Redesigning a minibinder for a Clostridium transporter, step by step

The target is a transporter from an unclassified Clostridium, and the sequence shown may be just one domain of it.

Target sequence: MSYIPMIPVIPPVFMPRQRQLTPPGPPPDQISEAEMQSQLAKSSGIKSVNQKSIRPCLFRFVYIWPKRGKGFWSWLTYVGKKSVSGYRWYRRRWVYFGMDLKEIKSFICK

Starting binder: GEEKEKAEDIAEKRFIKIMKRLSEKQQELLDKSDDEEEEEKIQKKFVKMMMKAEEMHEELLELLA

Every structure and every outcome below is computed: variants are judged better or worse by predicted interface scores, not by measured affinities.

1. The first step tried D9F + K20M on the starting binder, which served as the first reference. Both residues sit on the binder's first helix, D9 near its beginning and K20 around its middle. The starting model did not place the binder reliably, so neither residue had contacts worth reading. In silico, the D9F + K20M variant's affinity declined relative to the reference, which stayed unchanged. The variant's placement was just as uncertain, so contacts cannot explain the result. What is certain is that each mutation swapped a charged side chain for a hydrophobic one.

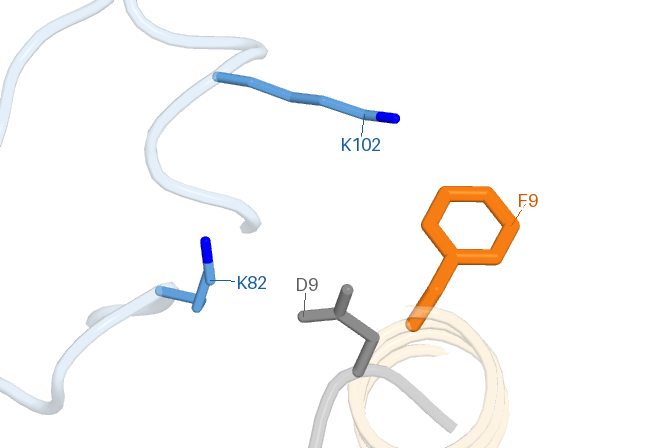
D9F on the binder, with the old side chain in gray, the new one in orange and the target's K82 and K102 in blue. Throughout, dashed lines are the polar contacts of just the one model drawn; only those that persist from model to model count as bonds in the text.

2. The next step paired S23N + M51K, one mutation on each of the binder's two helices. S23 is a small polar residue on helix 1, and M51 a flexible hydrophobic one on helix 2. As before, the reference gave no dependable contacts for either. What is modeled in this case is S23N + M51K, and the pair appears to enhance binding to the target. It became the new reference, and its interface could now be read. N23 lay against the target's F97 and hydrogen-bonded to the backbone of G98, while K51 hydrogen-bonded to Y87 and rested on Y96. Probably the two longer polar side chains suit a surface that mixes aromatic rings with hydrogen-bonding groups, though the pair was not tested separately.

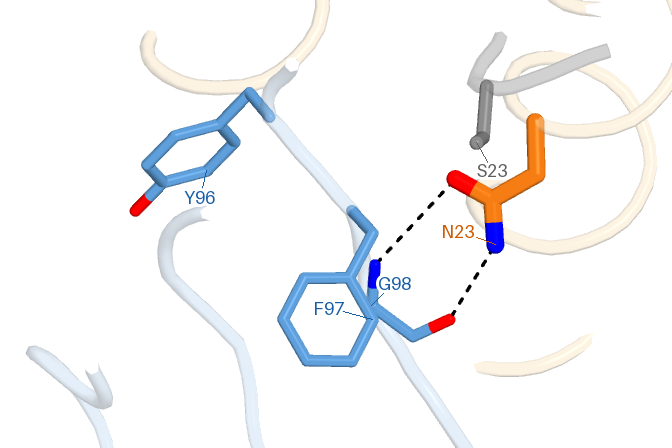
S23N on the binder, old side chain gray and new one orange, beside the target's Y96, F97 and G98.

3. E12Y + I16V came next, two positions one turn apart on helix 1. In the reference, E12 lay along the target's K82, and I16 sat against K82, S83 and D100. My guess is that E12Y + I16V strongly weakens binding, since the predicted drop was large. The reference was kept. The variant could not be placed reliably, so its new contacts are unknown. One likely factor is that tyrosine removes a negative charge from beside the positively charged K82, but the trial does not separate the two mutations.

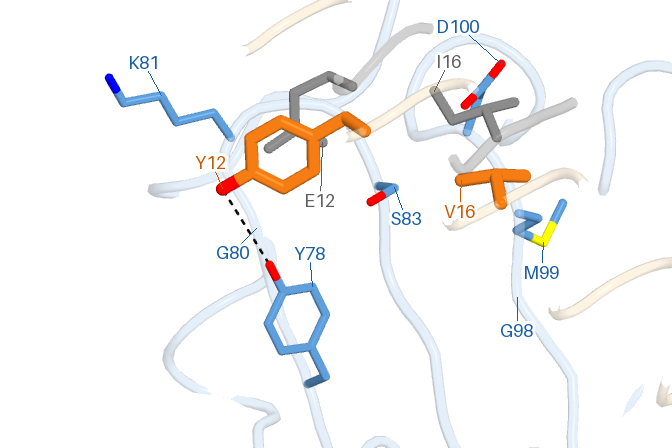
E12Y + I16V on the binder, shown with the target's Y78, G80, K81, S83, G98, M99 and D100.

4. This step tried S33R, in the loop joining the binder's two helices. In the reference, S33 had only a marginal contact with the target's R91. S33R on the binder: predicted binding far down vs. the reference, which therefore stayed in place. No trustworthy contacts came out of the variant's model. A plausible reason is charge: the mutation brings a second positive side chain into the neighborhood of R91, and like charges repel.

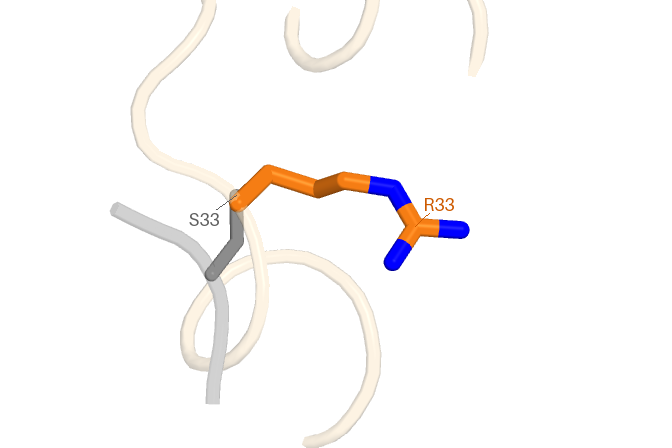
S33R on the binder, with the old side chain in gray and the new one in orange; no target residue is close enough to be drawn.

5. M19I changed one hydrophobic residue to another in the middle of helix 1. M19 had been resting against the target's Y96 and G98. In silico, the M19I variant's affinity declined sharply relative to the reference, and the mutation was dropped. The new residue's contacts could not be read with any certainty. Isoleucine is branched close to the backbone and reaches less far than methionine, so it may fit this spot less well even though it is equally greasy.

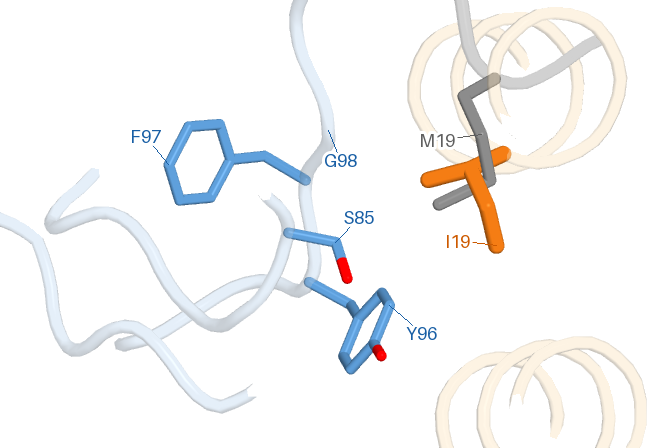
M19I on the binder, with the target's S85, Y96, F97 and G98.

6. Q26M replaced a polar side chain toward the end of helix 1. In the reference, Q26 made a hydrogen bond to the backbone of the target's Y96. What is modeled in this case is Q26M, and it appears to impair binding to the target badly. The reference carried on without it. The variant's own placement was unreliable, but the chemistry offers a simple inference: methionine is of similar length yet has no amide group, so it cannot replace that hydrogen bond.

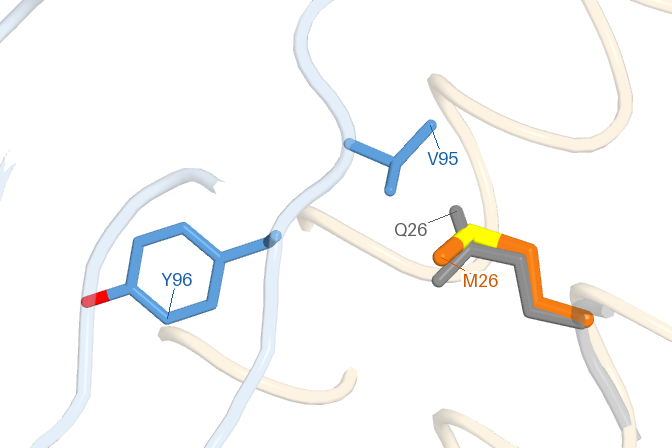
Q26M on the binder, with the variant laid onto the earlier design's pose beside the target's V95 and Y96.

7. E12Y + I16F returned to the two neighboring positions on helix 1, this time with a large aromatic residue at 16. The residues being replaced were E12, lying along the target's K82, and I16, against K82, S83 and D100. My guess is that E12Y + I16F weakens binding by a wide margin, as the prediction fell far below the reference. Nothing was carried forward. The model gave no dependable view of the new side chains. Position 16 has now been tried both smaller and larger, each time alongside E12Y, so the shared loss of the glutamate's charge may be the common cause; neither trial proves it.

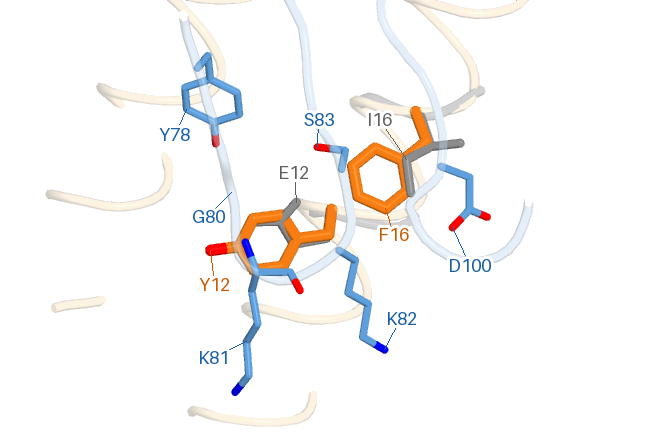
E12Y + I16F on the binder, laid onto the earlier design's pose, with the target's Y78, G80, K81, K82, S83 and D100.

8. E12D tested position 12 alone, exchanging glutamate for the other acidic residue. The old side chain was the one lying along the target's K82. E12D on the binder: predicted binding far down vs. the reference, so E12 was kept. The variant's contacts could not be resolved. Because aspartate carries the same negative charge, charge alone does not seem to be enough here. Its side chain is one carbon shorter, and the likely problem is lost reach.

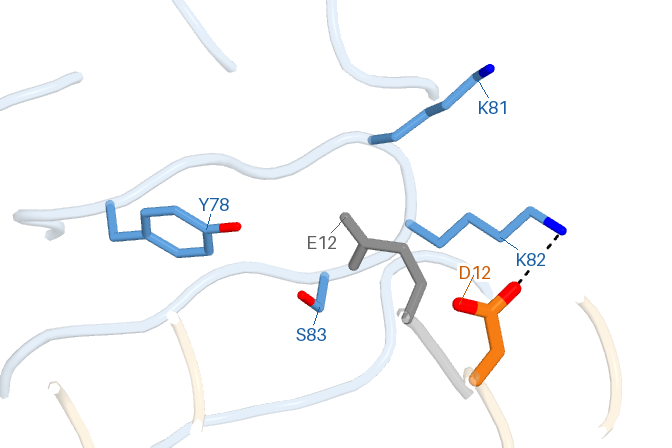
E12D on the binder, with the target's Y78, K81, K82 and S83.

9. E12D + E40N combined that same shortening on helix 1 with the loss of an acidic group on helix 2. E12 touched the target's K82, while E40 had only a slight contact with R93. In silico, the E12D + E40N variant's affinity declined relative to the reference, which was retained. Neither new residue could be placed with certainty. The shorter side chain at 12 is again a reasonable suspect. The part played by E40N stays open, since it was never tried alone.

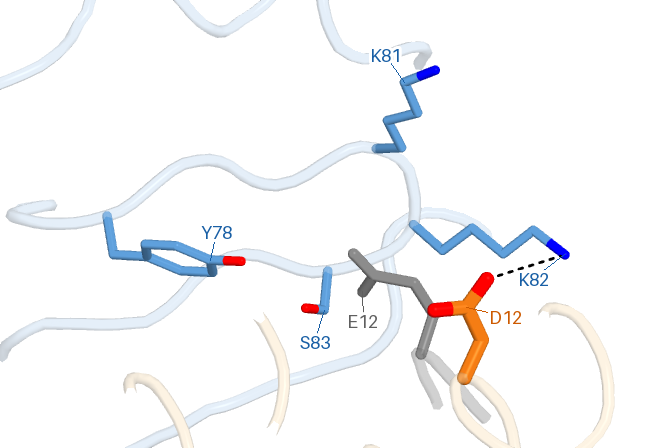
The E12D mutation from the E12D + E40N variant, with the target's Y78, K81, K82 and S83.

10. K51R + E54K altered two residues close together on helix 2. K51 hydrogen-bonded to the target's Y87 and rested on Y96. E54 lay against Y78 and hydrogen-bonded to S85 and Y96. What is modeled in this case is K51R + E54K, and it appears to impair binding to the target severely. The reference remained as it was, and the variant's interface was too uncertain to describe. K51R keeps the positive charge, whereas E54K reverses a negative one, so the second is the more drastic chemical change. The trial cannot show which mutation did the damage.

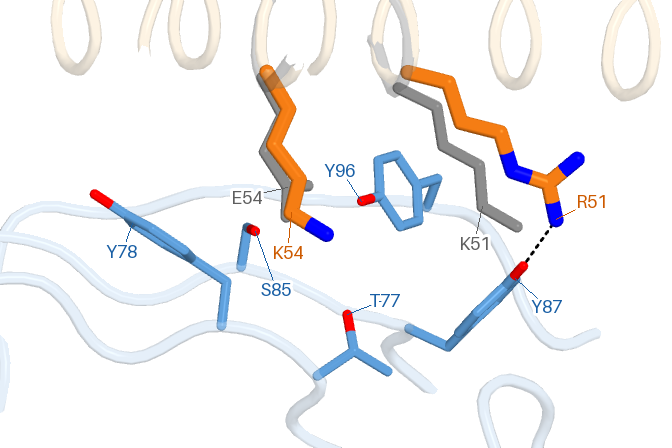
K51R + E54K on the binder, with the target's T77, Y78, S85, Y87 and Y96.

11. Q26N + E39D shortened one side chain on each helix while keeping its chemical group. Q26 held its hydrogen bond to the backbone of the target's Y96, and E39 formed salt bridges with R91 and R93. My guess is that Q26N + E39D weakens binding, as predicted against the reference, which was not replaced. The new contacts could not be established. Asparagine has the same amide as glutamine but less reach, which may leave it short of the Y96 backbone. How much E39D contributed is unclear.

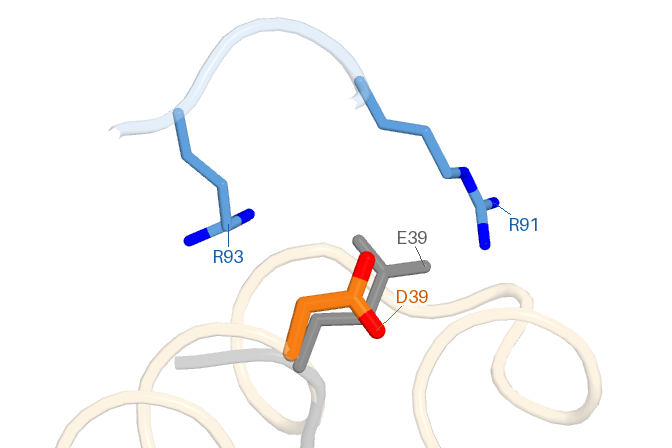
The E39D mutation from the Q26N + E39D variant, laid onto the earlier design's pose with the target's R91 and R93.

12. I16N + K51Y put a polar residue on helix 1 and an aromatic one on helix 2. I16 had been nestled against the target's K82, S83 and D100, and K51 had its hydrogen bond to Y87 and its contact with Y96. I16N + K51Y on the binder: predicted binding far down vs. the reference, which stayed the same. No firm contacts could be assigned to N16 or Y51. Asparagine gives up the hydrophobic surface isoleucine offered, a likely cost, but the K51Y change may matter just as much.

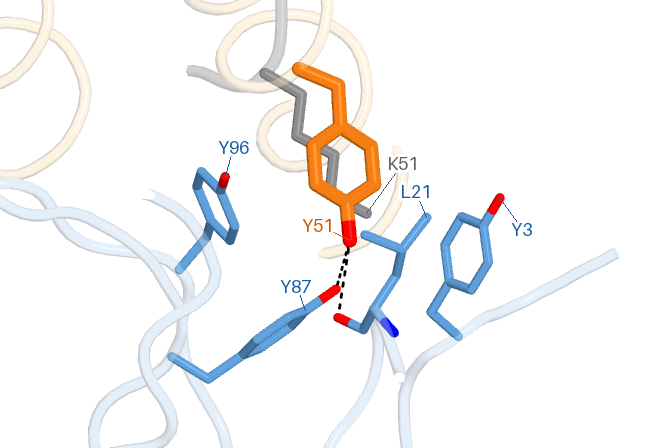
The K51Y mutation from the I16N + K51Y variant, with the target's Y3, L21, Y87 and Y96.

13. F15N + E39D again touched both helices. F15, on helix 1, rested on the target's Y78, and E39, on helix 2, bridged to R91 and R93. In silico, the F15N + E39D variant's affinity declined steeply relative to the reference, so neither mutation was kept. The model left the new contacts unsettled. Replacing a large hydrophobic ring with a small polar side chain probably costs packing against Y78, although E39D came along with it and cannot be cleared.

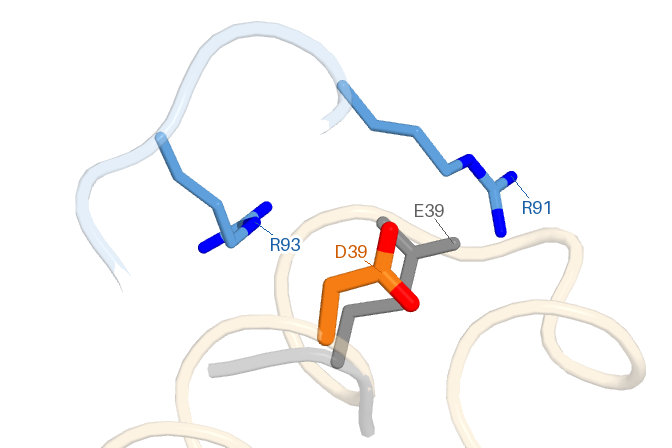
The E39D mutation from the F15N + E39D variant, laid onto the earlier design's pose with the target's R91 and R93.

14. F15Q + K51Y tried a longer polar residue at position 15 together with tyrosine at 51. The residues replaced were F15, against the target's Y78, and K51, hydrogen-bonded to Y87 and resting on Y96. What is modeled in this case is F15Q + K51Y, and it appears to impair binding to the target by a large amount. The reference was unchanged, and the variant's contacts were not reliable enough to report. Glutamine is longer than asparagine but still polar, so poor packing on Y78 remains a fair inference, with K51Y as a second possible cause.

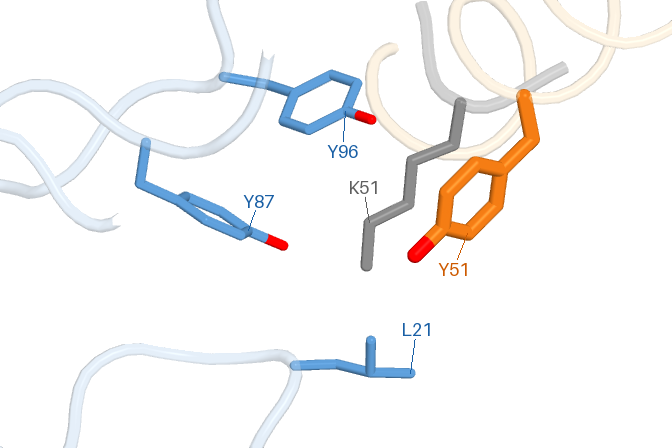
The K51Y mutation from the F15Q + K51Y variant, with the target's L21, Y87 and Y96.

15. F15L tested position 15 alone, swapping the aromatic ring for a branched hydrophobic side chain. F15 was resting on the target's Y78. My guess is that F15L leaves binding unchanged, as the prediction was about level with the reference; phenylalanine was kept. This time the interface could be read. L15 also sat against Y78. Elsewhere, the binder's L30 gained contact with V95 and E58 a hydrogen bond to Y78, while M19 lost its contact with Y96. Leucine probably serves because it, too, offers a hydrophobic surface to Y78.

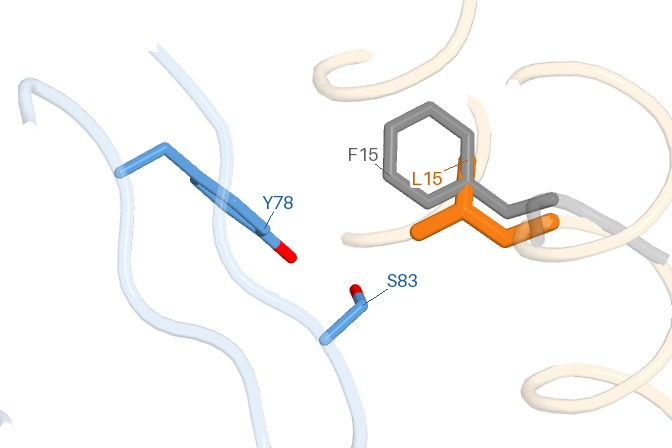
F15L on the binder, with the target's Y78 and S83.

16. Q26E + D31T changed two polar positions in the later part of helix 1. Q26 hydrogen-bonded to the backbone of the target's Y96. D31 hydrogen-bonded to Y90 and formed a salt bridge with R91. Q26E + D31T on the binder: predicted binding far down vs. the reference, which was kept. The variant's contacts could not be determined. Threonine has no charge to pair with R91, which may explain part of the loss, but Q26E also altered an important-looking contact and the two were not separated.

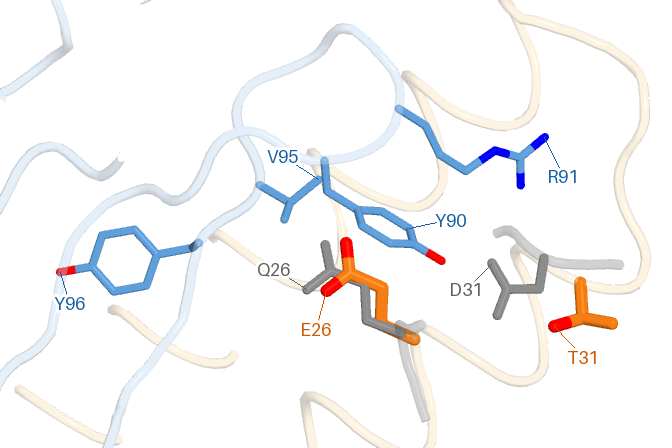
Q26E + D31T on the binder, laid onto the earlier design's pose with the target's Y90, R91, V95 and Y96.

17. E54D shortened an acidic side chain on helix 2. E54 lay against the target's Y78 and hydrogen-bonded to S85 and Y96. In silico, the E54D variant's affinity declined greatly relative to the reference, and E54 was retained. The new side chain's surroundings could not be read reliably. Since aspartate keeps the charge and loses only length, the likely explanation is that it cannot span the same set of contacts.

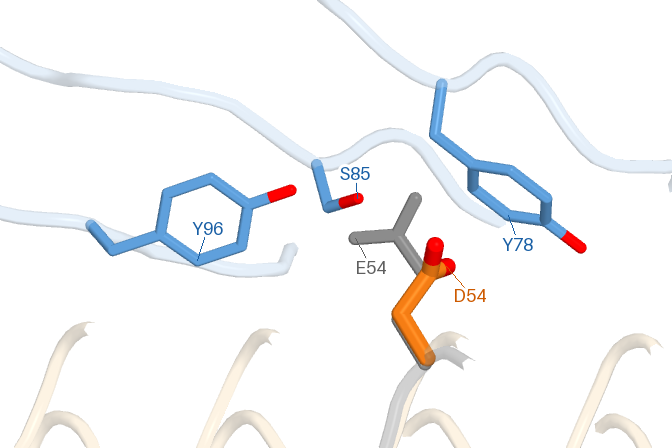
E54D on the binder, laid onto the earlier design's pose with the target's Y78, S85 and Y96.

18. E39L replaced an acidic residue near the start of helix 2 with a hydrophobic one. E39 had been forming salt bridges with the target's R91 and R93. What is modeled in this case is E39L, and it appears to enhance binding to the target by a large margin. It was carried forward as the new reference. L39 now lay against R93, and the binder's E12 gained hydrogen bonds to Y78 and S83. There were costs as well: D31 lost its salt bridge with R91, and K13 came near the like-charged K82. Leucine may do well by covering the carbon chain of R93, but the contacts do not fully account for so large a gain.

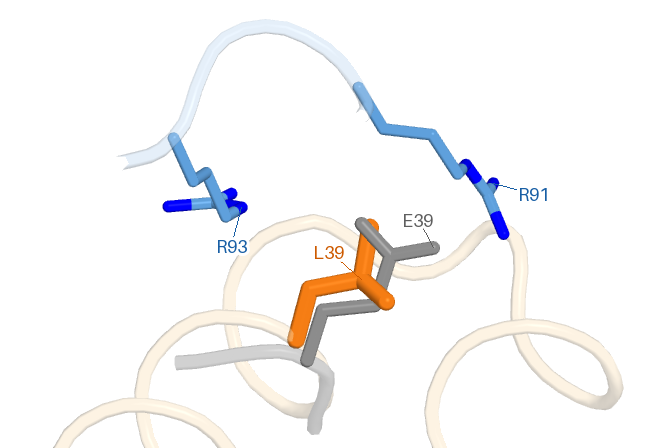
E39L on the binder, with the target's R91 and R93.

19. M50F exchanged a flexible hydrophobic residue on helix 2 for an aromatic one. M50 was resting on the target's Y96 and F97. My guess is that M50F strengthens binding, as predicted against the reference, and it was carried forward. F50 touched the same two residues. Around it, D31 regained its salt bridge with R91, Q43 hydrogen-bonded to R93 and E58 to Y78. E12 lost its hydrogen bonds to Y78 and S83, and K13 no longer sat close to K82. A flat ring probably suits the aromatic pair Y96 and F97.

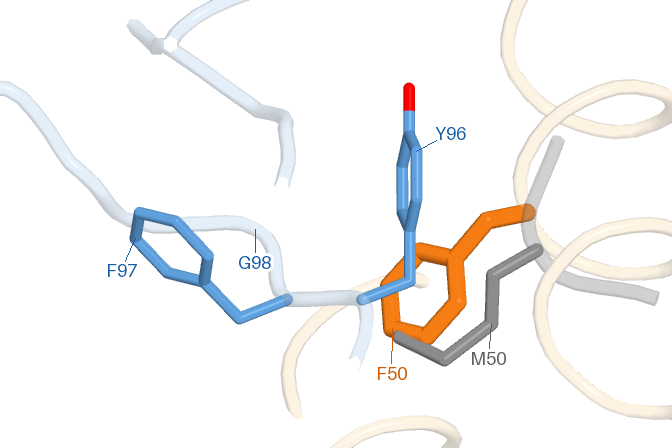
M50F on the binder, with the target's Y96, F97 and G98.

The last reference is the overall best design. It carries S23N, M51K, E39L and M50F, and its predicted binding is far better than that of the starting binder.

Final binder: GEEKEKAEDIAEKRFIKIMKRLNEKQQELLDKSDDEEELEKIQKKFVKMFKKAEEMHEELLELLA

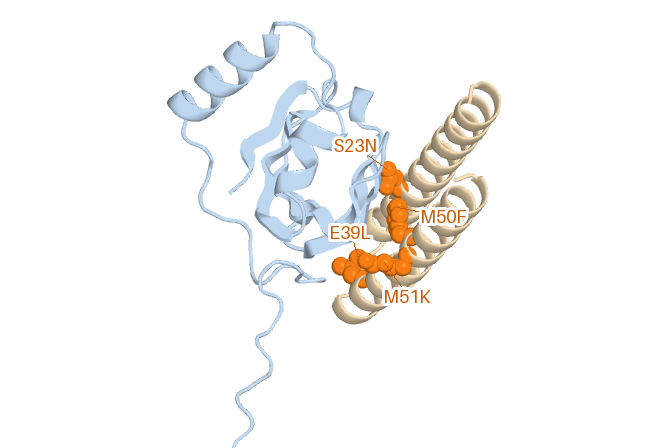
The whole final complex, with the target in pale blue, the binder in pale orange and the side chains that differ from the start as orange spheres.

What does this target want from a binder? The predictions favor two helices laid across its aromatic, positively charged strands, with a different kind of side chain for each patch.

Near the target's K82, they favor a full-length glutamate at position 12; aspartate failed there even alone. I16 sits beside it, and every replacement tried lost, though always with a partner mutation. Against Y78, position 15 calls for a hydrophobic side chain: leucine matched phenylalanine, while the polar versions lost in combination with other changes.

Along Y96, F97 and G98, the predictions favor methionine at 19, glutamine at 26 and phenylalanine at 50. N23 and K51 also make contacts here, but they arrived together, so their separate value is unknown. E54 reaches Y78, S85 and Y96, and should keep its length as well as its charge.

Around R91 and R93, acidic residues are useful but not needed everywhere. In the final model D31 and E36 form salt bridges with these arginines, yet leucine at 39 was predicted to be much better than glutamate.

The things to avoid are an added positive charge at loop position 33, a shortened acid at 12 or 54, isoleucine at 19, and methionine in place of the hydrogen-bonding Q26. A similar-looking side chain is not always a safe substitute on this surface: by these predictions, reach and shape count as much as charge or greasiness.